Side-chain substitutions in a nanobody against a bacterial nucleotidyltransferase domain

A tyrosine stands near the end of the target chain, on a strand beside a helix that displays both hydrophobic side chains and glutamates. The target is a bacterial polymerase beta nucleotidyltransferase domain-containing protein, and the binder is a 118-residue nanobody.

Target sequence: MDKSQALEKAIEYAALVSEKIKPQKIILYGSYVKGNWKEESDIDIAVIVNAIEGDFLDMEAMLYKLRRNIDDRIEPILLEENNDESGFLNEILEHGQIIYSA

Starting nanobody: EVQLVESGGGLVQPGGSLTLSCAASGFTFDDYTMAWYRQAPGKKRELVAAIFPLGNANYMDSVKGRFTISRDNAKNSVYLQMNSLRAEDTAVYYCARFLVGRTGTKSWGQGTLVTVSS

The two are predicted to dock like this:
């Protein structure tokens, strides 16, 4: 899958996710943004919320369920805007491609 | 019934500009992500630009910086401003409404032809 097709799938996923939850940002990152993708590469998507309501694992499971309507190569990760102890959120914000922003 | 009606296509010289319009009816326009696609002869239909209900826009790399998608929710309309046109932009341009939830099936207009030629 080339970058054009991957971005189309990311936009479709972001539209679906933004209807189900109210994210602050949805960001495409990983190989499609770095330019080193392969035919089998995952579509890496960060879903950034202000605060996680309820159980984190239930919200992540919902994100994986929603990809079934779009593409199984979508690999979502759920991140909290104000909780970046590892610096991973900051790296995604700096180098990723923002698809959706509230 | 959902209707998407494109207009504004035509013949333009390389380096020229053109504005496409899409008038939408039959649904709650404000709730939907809208997009422009294009199909050149012998090629697959491809995404050009998309715009979320609140105005977030996304572009393919090939048009970024030259094309601008916009929407006017009061007029149920989506637009594509195309600047610095090139021969490879020649295609039929389609307005699309994204369907969300159960499937990613889109609603389509009939298309408007853009020809970029000297």
């Amino acid at each position: 899958m080339d970058k054009s097709q991957a971005l189309e799938k990311a936009i479709e996923y972001a539209a679906l996710v933004s209807e189900k939850i109210k994210p602050q940002k949805i960001i495409l990152y990983g190989s499609y943004v770095k330019g080193n993708w392969k035919e089998e590469s995952d579509i890496d998507i960060a879903v950034i919320v202000n605060a996680i309501e309820g159980d984190f694992l239930d919200m992540e499971a919902m994100l994986y369920k929603l990809r079934r309507n779009i593409d199984d190569r979508i690999e979502p990760i759920l991140l909290e805007e104000n909780n970046d102890e590892s610096g991973f959120l900051n790296e995604i914000l700096e180098h990723g491609q923002i698809i959706y922003s509230a | 019934e959902v209707q998407l009606v494109e207009s504004g296509g035509g013949l333009v010289q390389p380096g020229g500009s053109l504005t496409l319009s899409c008038a939408a009816s039959g649904f709650t326009f404000d709730d939907y992500t809208m997009a422009w696609y294009r199909q050149a002869p012998g090629k697959k239909r491809e995404l050009v630009a998309a715009i979320f209900p609140l105005g977030n826009a996304n572009y393919m790399d090939s048009v970024k910086g030259r094309f601008t998608i916009s929407r006017d929710n009061a007029k149920n309309s989506v637009y594509l401003q195309m600047n610095s046109l090139r021969a490879e932009d020649t295609a039929v341009y389609y307005c699309a409404r994204f369907l969300v939830g159960r499937t990613g099936t889109k609603s389509w207009g009939q298309g408007t032809l853009v020809t970029v030629s000297s």

Numbering runs sequentially along each chain and follows no antibody scheme. All structures and binding outcomes here are computed predictions, not measurements.

At the start, F52, N56 and N58 of the binder's CDR2 loop meet the target strand around Y100, with F52 and N58 also reaching the helix. The CDR3 loop and several framework residues lie along that helix. Each candidate is compared with the baseline, the best design so far.

1. By the model's reckoning, A50->P gives a weaker binder than the baseline. A50 in CDR2 rests against target I11. The variant cannot be placed with confidence, but proline may distort the local backbone. Alanine stays.

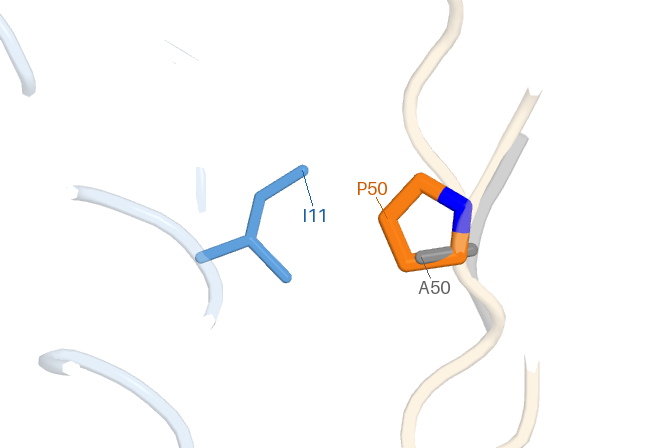
A50->P overlaid on the earlier pose near target I11, with the old side chain gray, the new one orange and target residues blue. Only one of the repeated predictions is pictured each time, with dashes for its possible hydrogen bonds; some don't hold up in repeat predictions, and the text doesn't count them.

2. Once N56->R is in place, the nanobody is predicted to bind as before. N56 in CDR2 touches target Y100 and S101 and hydrogen-bonds to the S101 backbone. Arginine instead touches target I98 and bonds to its backbone, apparently an even trade. The baseline keeps asparagine.

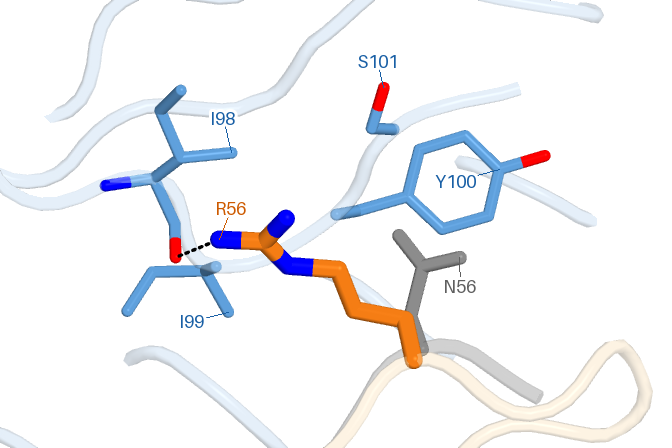
N56->R beside target I98, I99, Y100 and S101.

3. Provided F52->R is present, the binder's hold is expected to loosen. F52 in CDR2 spans target helix residues I11, A14 and A15 and strand residues I99 and Y100. No reliable pose emerges for arginine, whose charge probably suits this hydrophobic patch poorly. The candidate is dropped.

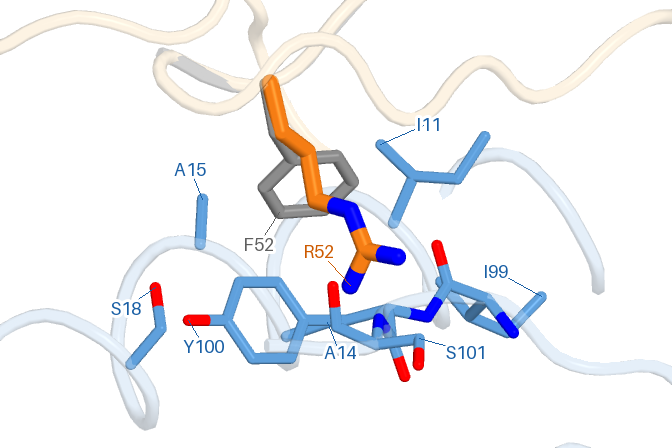
F52->R overlaid on the earlier pose, among target I11, A14, A15, I99 and Y100.

4. Set against the baseline, K106->R is judged equivalent in predicted binding. K106 in CDR3 forms a salt bridge with target E12, and arginine reaches both E8 and E12. Binder V100 also gains contact with E12, while binder N56 stops packing against target S101. With no net benefit, lysine remains.

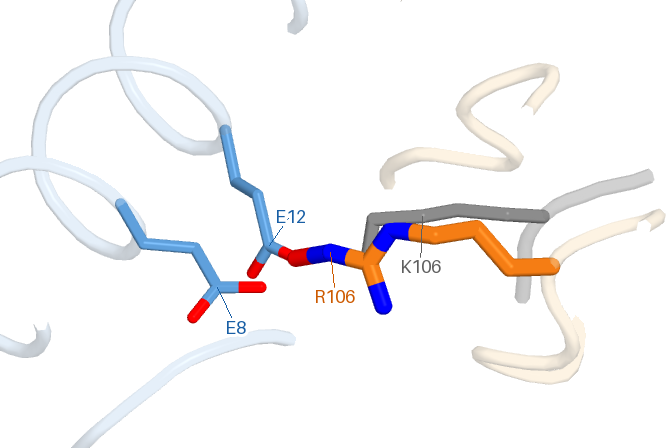
K106->R with target E8 and E12.

5. With F52->V, the modelled complex seems more loosely bound. Its geometry is uncertain, but valine, although hydrophobic, is probably too short to span helix and strand as the phenyl ring does. F52 is retained.

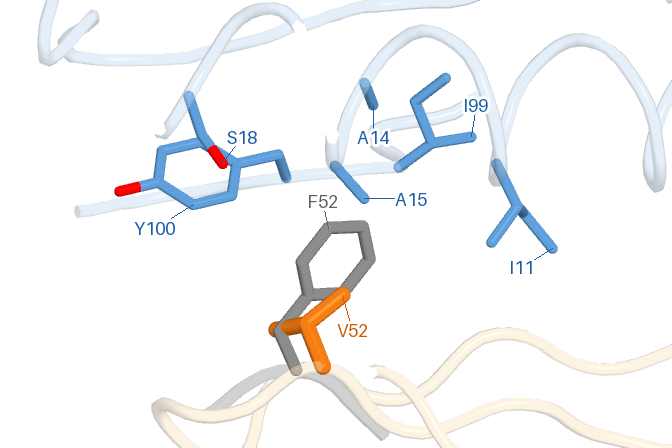
F52->V among target I11, A14, A15, I99 and Y100.

6. The model rates K106->A as good a binder as the baseline. Alanine gives up the salt bridge to target E12, and binder N56 loses its packing against target S101. The bridge seems to contribute little, perhaps because water competes for the charges. The baseline is unchanged.

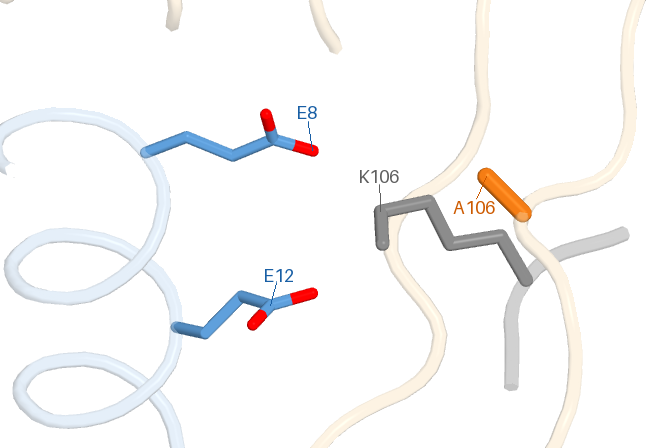
K106->A with target E8 and E12.

7. Once F98->R is made, the nanobody is predicted to bind more loosely. F98 in CDR3 lies against target I11 and E12. The variant has no dependable pose, though lost hydrophobic cover plausibly outweighs any attraction between arginine and the nearby glutamates. Phenylalanine stays.

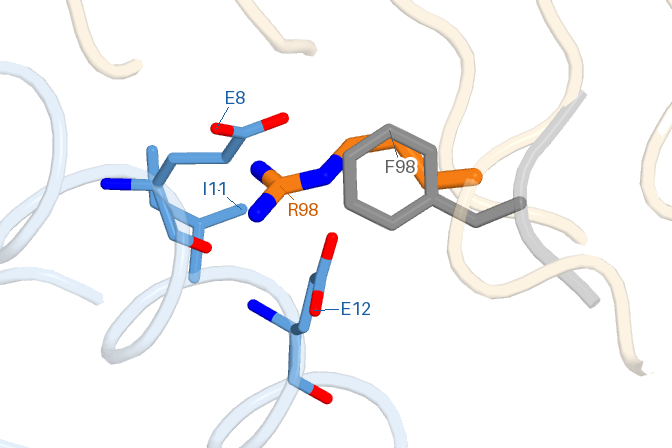
F98->R overlaid on the earlier pose, near target E8, I11 and E12.

8. With F52->Y present, the binder's hold is expected to loosen. Tyrosine adds only a hydroxyl to the ring spanning helix and strand, yet the model cannot settle on a placement. The patch may not readily accommodate the longer, polar tip. The substitution is discarded.

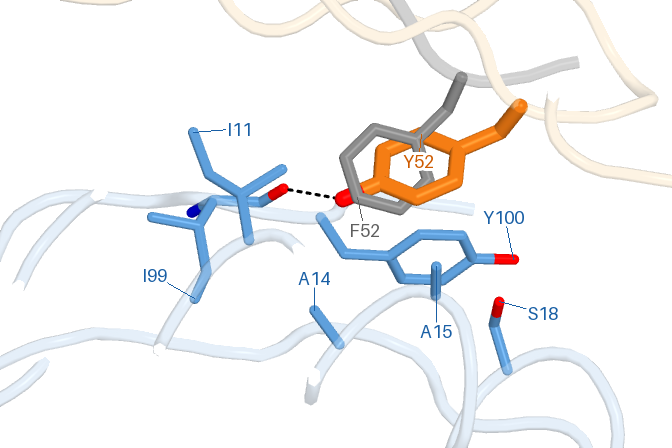
F52->Y among target I11, A14, A15, I99 and Y100.

9. Compared with the baseline, L54->N is judged far better in predicted binding. L54 in CDR2 has no stable target contact, whereas asparagine hydrogen-bonds to the backbone of target S101. Replacing an idle hydrophobic group with a polar partner likely explains the gain, even though binder N56 loses contact with target Y100, and binder V100 with target L16. This candidate becomes the baseline.

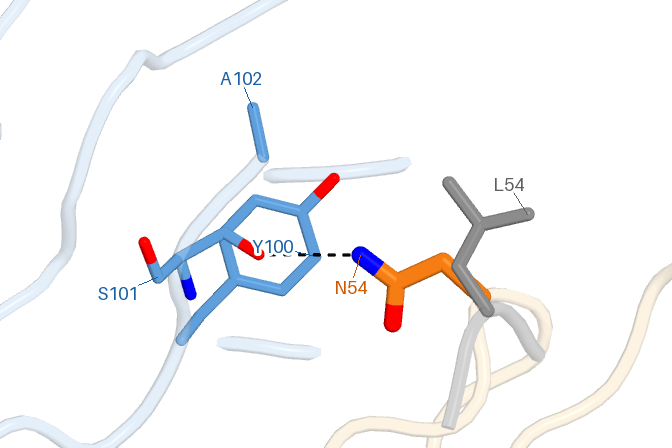
L54->N beside target Y100, S101 and A102.

10. With N56->S, the modelled complex seems just as tightly bound. Serine keeps the hydrogen bond to the target S101 backbone but not the packing, while binder N54 gains contact with target Y100. A small polar residue appears sufficient here, but the baseline retains N56.

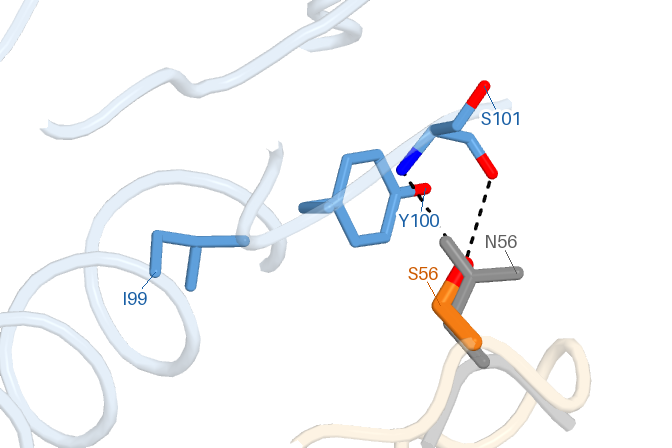
N56->S beside target I99, Y100 and S101.

11. By the model's reckoning, V100->L gives a stronger binder. In the current baseline, this CDR3 valine makes no lasting target contact. Leucine, one carbon longer, reaches target A15, L16 and E19, and this added packing along the helix probably accounts for the gain. L100 is carried forward.

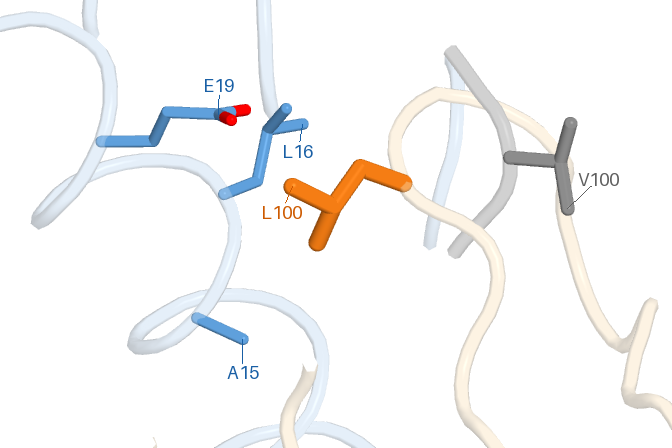
V100->L with target A15, L16 and E19.

12. Once N58->F is introduced, predicted binding is looser. N58 in CDR2 touches target I11 and I99 and hydrogen-bonds to the I99 backbone. Phenylalanine adds contacts with target L7 and Q97 but cannot make that bond. Elsewhere, binder N54 switches its hydrogen bond from target S101 to Y100, binder D61 loses its salt bridge to target K3, and binder L100 leaves target E19. The bulky ring may shift the whole interface, and it is not kept.

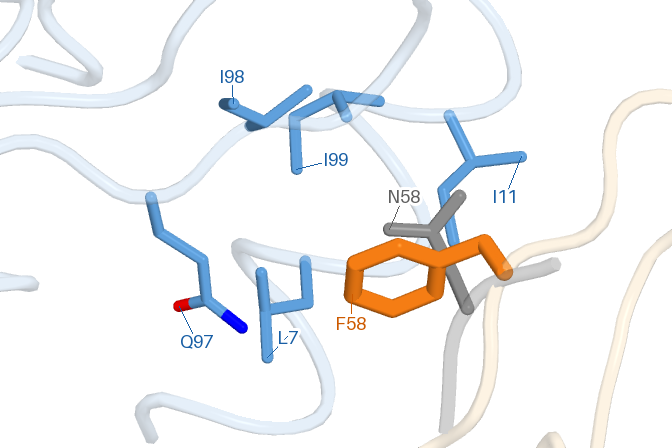
N58->F among target L7, I11, Q97 and I99.

13. Provided T103->S is present, the binder's grip is expected to hold. T103 in CDR3 touches target N69 and I70 and hydrogen-bonds to their backbone. Serine preserves those bonds, loses the packing against N69 and adds a bond to target E12, changes that seem to cancel. Threonine remains.

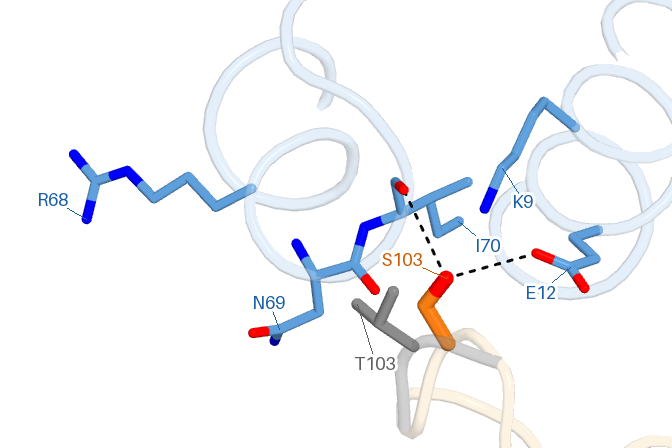
T103->S with target E12, N69 and I70.

14. Tested against the current baseline, F52->Y is judged worse in predicted binding. Tyrosine touches target A15 and Y100 and bonds to the I99 backbone, but forfeits packing against I11, A14 and I99. Binder F98 moves from target I11 to A15, framework Y37 shifts from target E8 to E12, and framework L47 picks up I11. The new bond appears to come at the cost of the hydrophobic fit, so F52 stays.

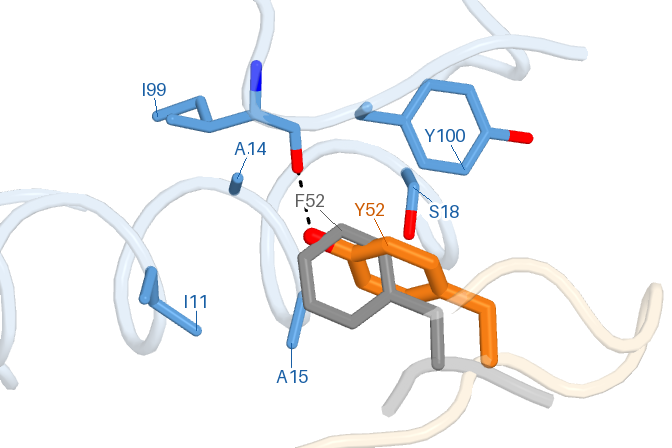
F52->Y with target I11, A14, A15, I99 and Y100.

15. With T103->D, the computed complex seems as tightly bound as before. Aspartate only grazes target N69, abandoning threonine's hydrogen bonds to the N69 and I70 backbone. Those bonds therefore appear dispensable. The baseline is unchanged.

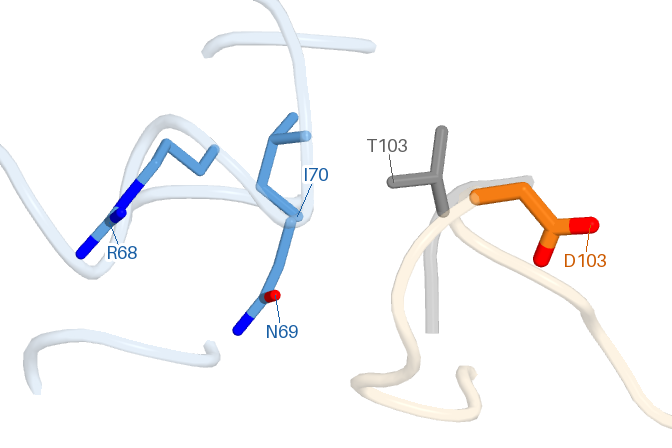
T103->D near target R68, N69 and I70.

16. The model reckons the L99->D variant a stronger binder than the baseline. Neither residue at this CDR3 position steadily touches the target, so direct contacts do not explain the result. Nearby, binder F98 trades target I11 for A15, binder L100 trades A15 for target E12 and I70, and framework Y37 stops packing against target E8. The loop may settle differently with a charged residue here. D99 joins the baseline.

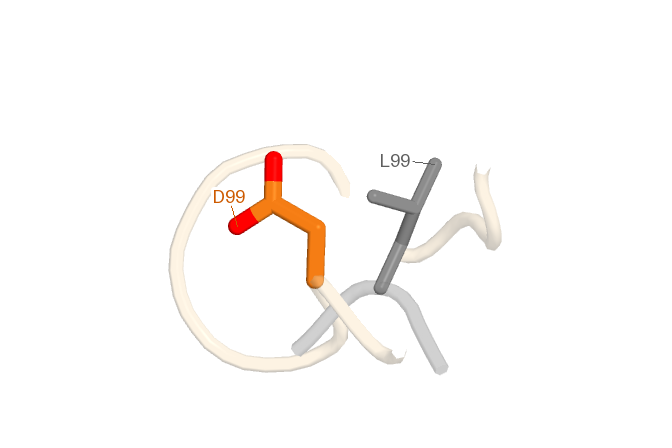
L99->D, with no target residue close enough to be drawn.

17. Once F52->M is in place, the nanobody is predicted to bind more loosely. Methionine keeps contact with target A14, A15 and Y100 but misses I11 and I99. A flexible chain apparently cannot cover the patch as a broad, flat ring does. The candidate is set aside.

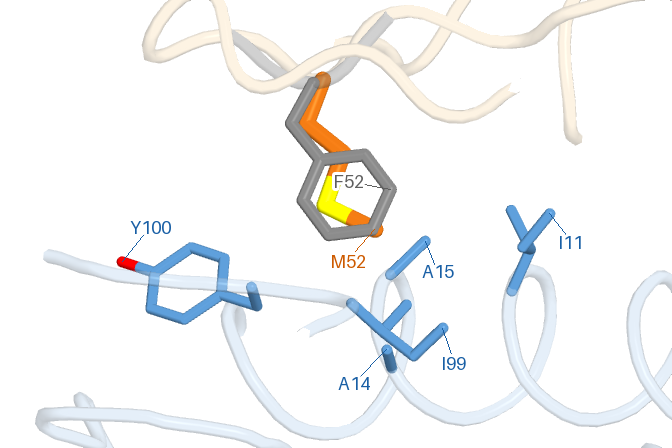
F52->M among target I11, A14, A15, I99 and Y100.

18. Provided G104->S is present, the binder's hold is expected to tighten. G104 in CDR3 has no consistent target contact, whereas serine hydrogen-bonds to the backbone of target N69 and may also stiffen the loop. Binder Y37, F98 and L100 regain packing against target E8, I11 and E19, respectively. In exchange, binder T33 and F98 leave target A15, and L100 leaves target E12. S104 is kept.

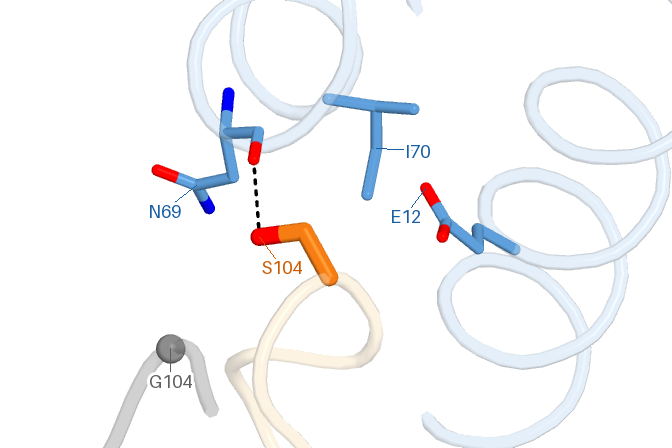
G104->S near target E12, N69 and I70, with the old binder overlaid on the new pose.

The best design combines L54->N, L99->D, V100->L and G104->S. It is predicted to bind far better than the start, and its interface is modelled with confidence.

Final nanobody: EVQLVESGGGLVQPGGSLTLSCAASGFTFDDYTMAWYRQAPGKKRELVAAIFPNGNANYMDSVKGRFTISRDNAKNSVYLQMNSLRAEDTAVYYCARFDLGRTSTKSWGQGTLVTVSS

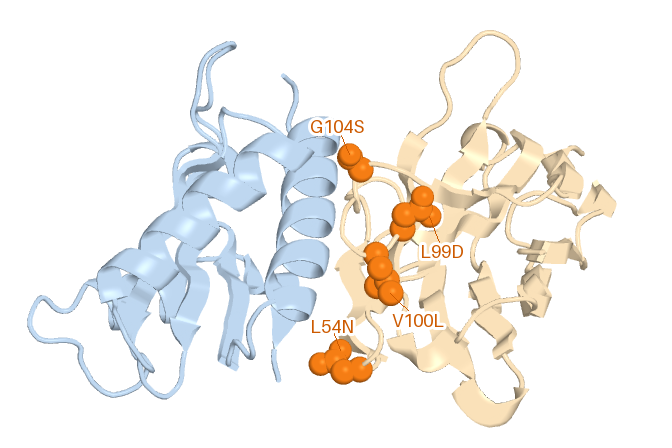
The whole final complex, with the target pale blue, the binder pale orange and side chains that differ from the start as orange spheres.

Against this target, the predictions favor a hydrophobic center bordered by hydrogen bonds to the target backbone. Binder F52 spans helix and strand, while binder F98 covers target I11 and E12. Around them, compact polar side chains are preferred: binder N54 for target S101, N58 for target I99 and S104 for target N69. In CDR3, leucine at 100 supplies reach toward the helix, and aspartate is favored over leucine at 99 for less certain reasons. Framework Y37, L47, M60 and D61 meet the start of the helix, though their importance is untested.

The predictions argue against replacing binder F52, even with tyrosine or methionine, and against proline at 50, phenylalanine at 58 or arginine at 98. Binder positions 56, 103 and 106 tolerate the substitutions tried without benefiting from them, so an extra salt bridge or hydrogen bond there need not mean tighter predicted binding.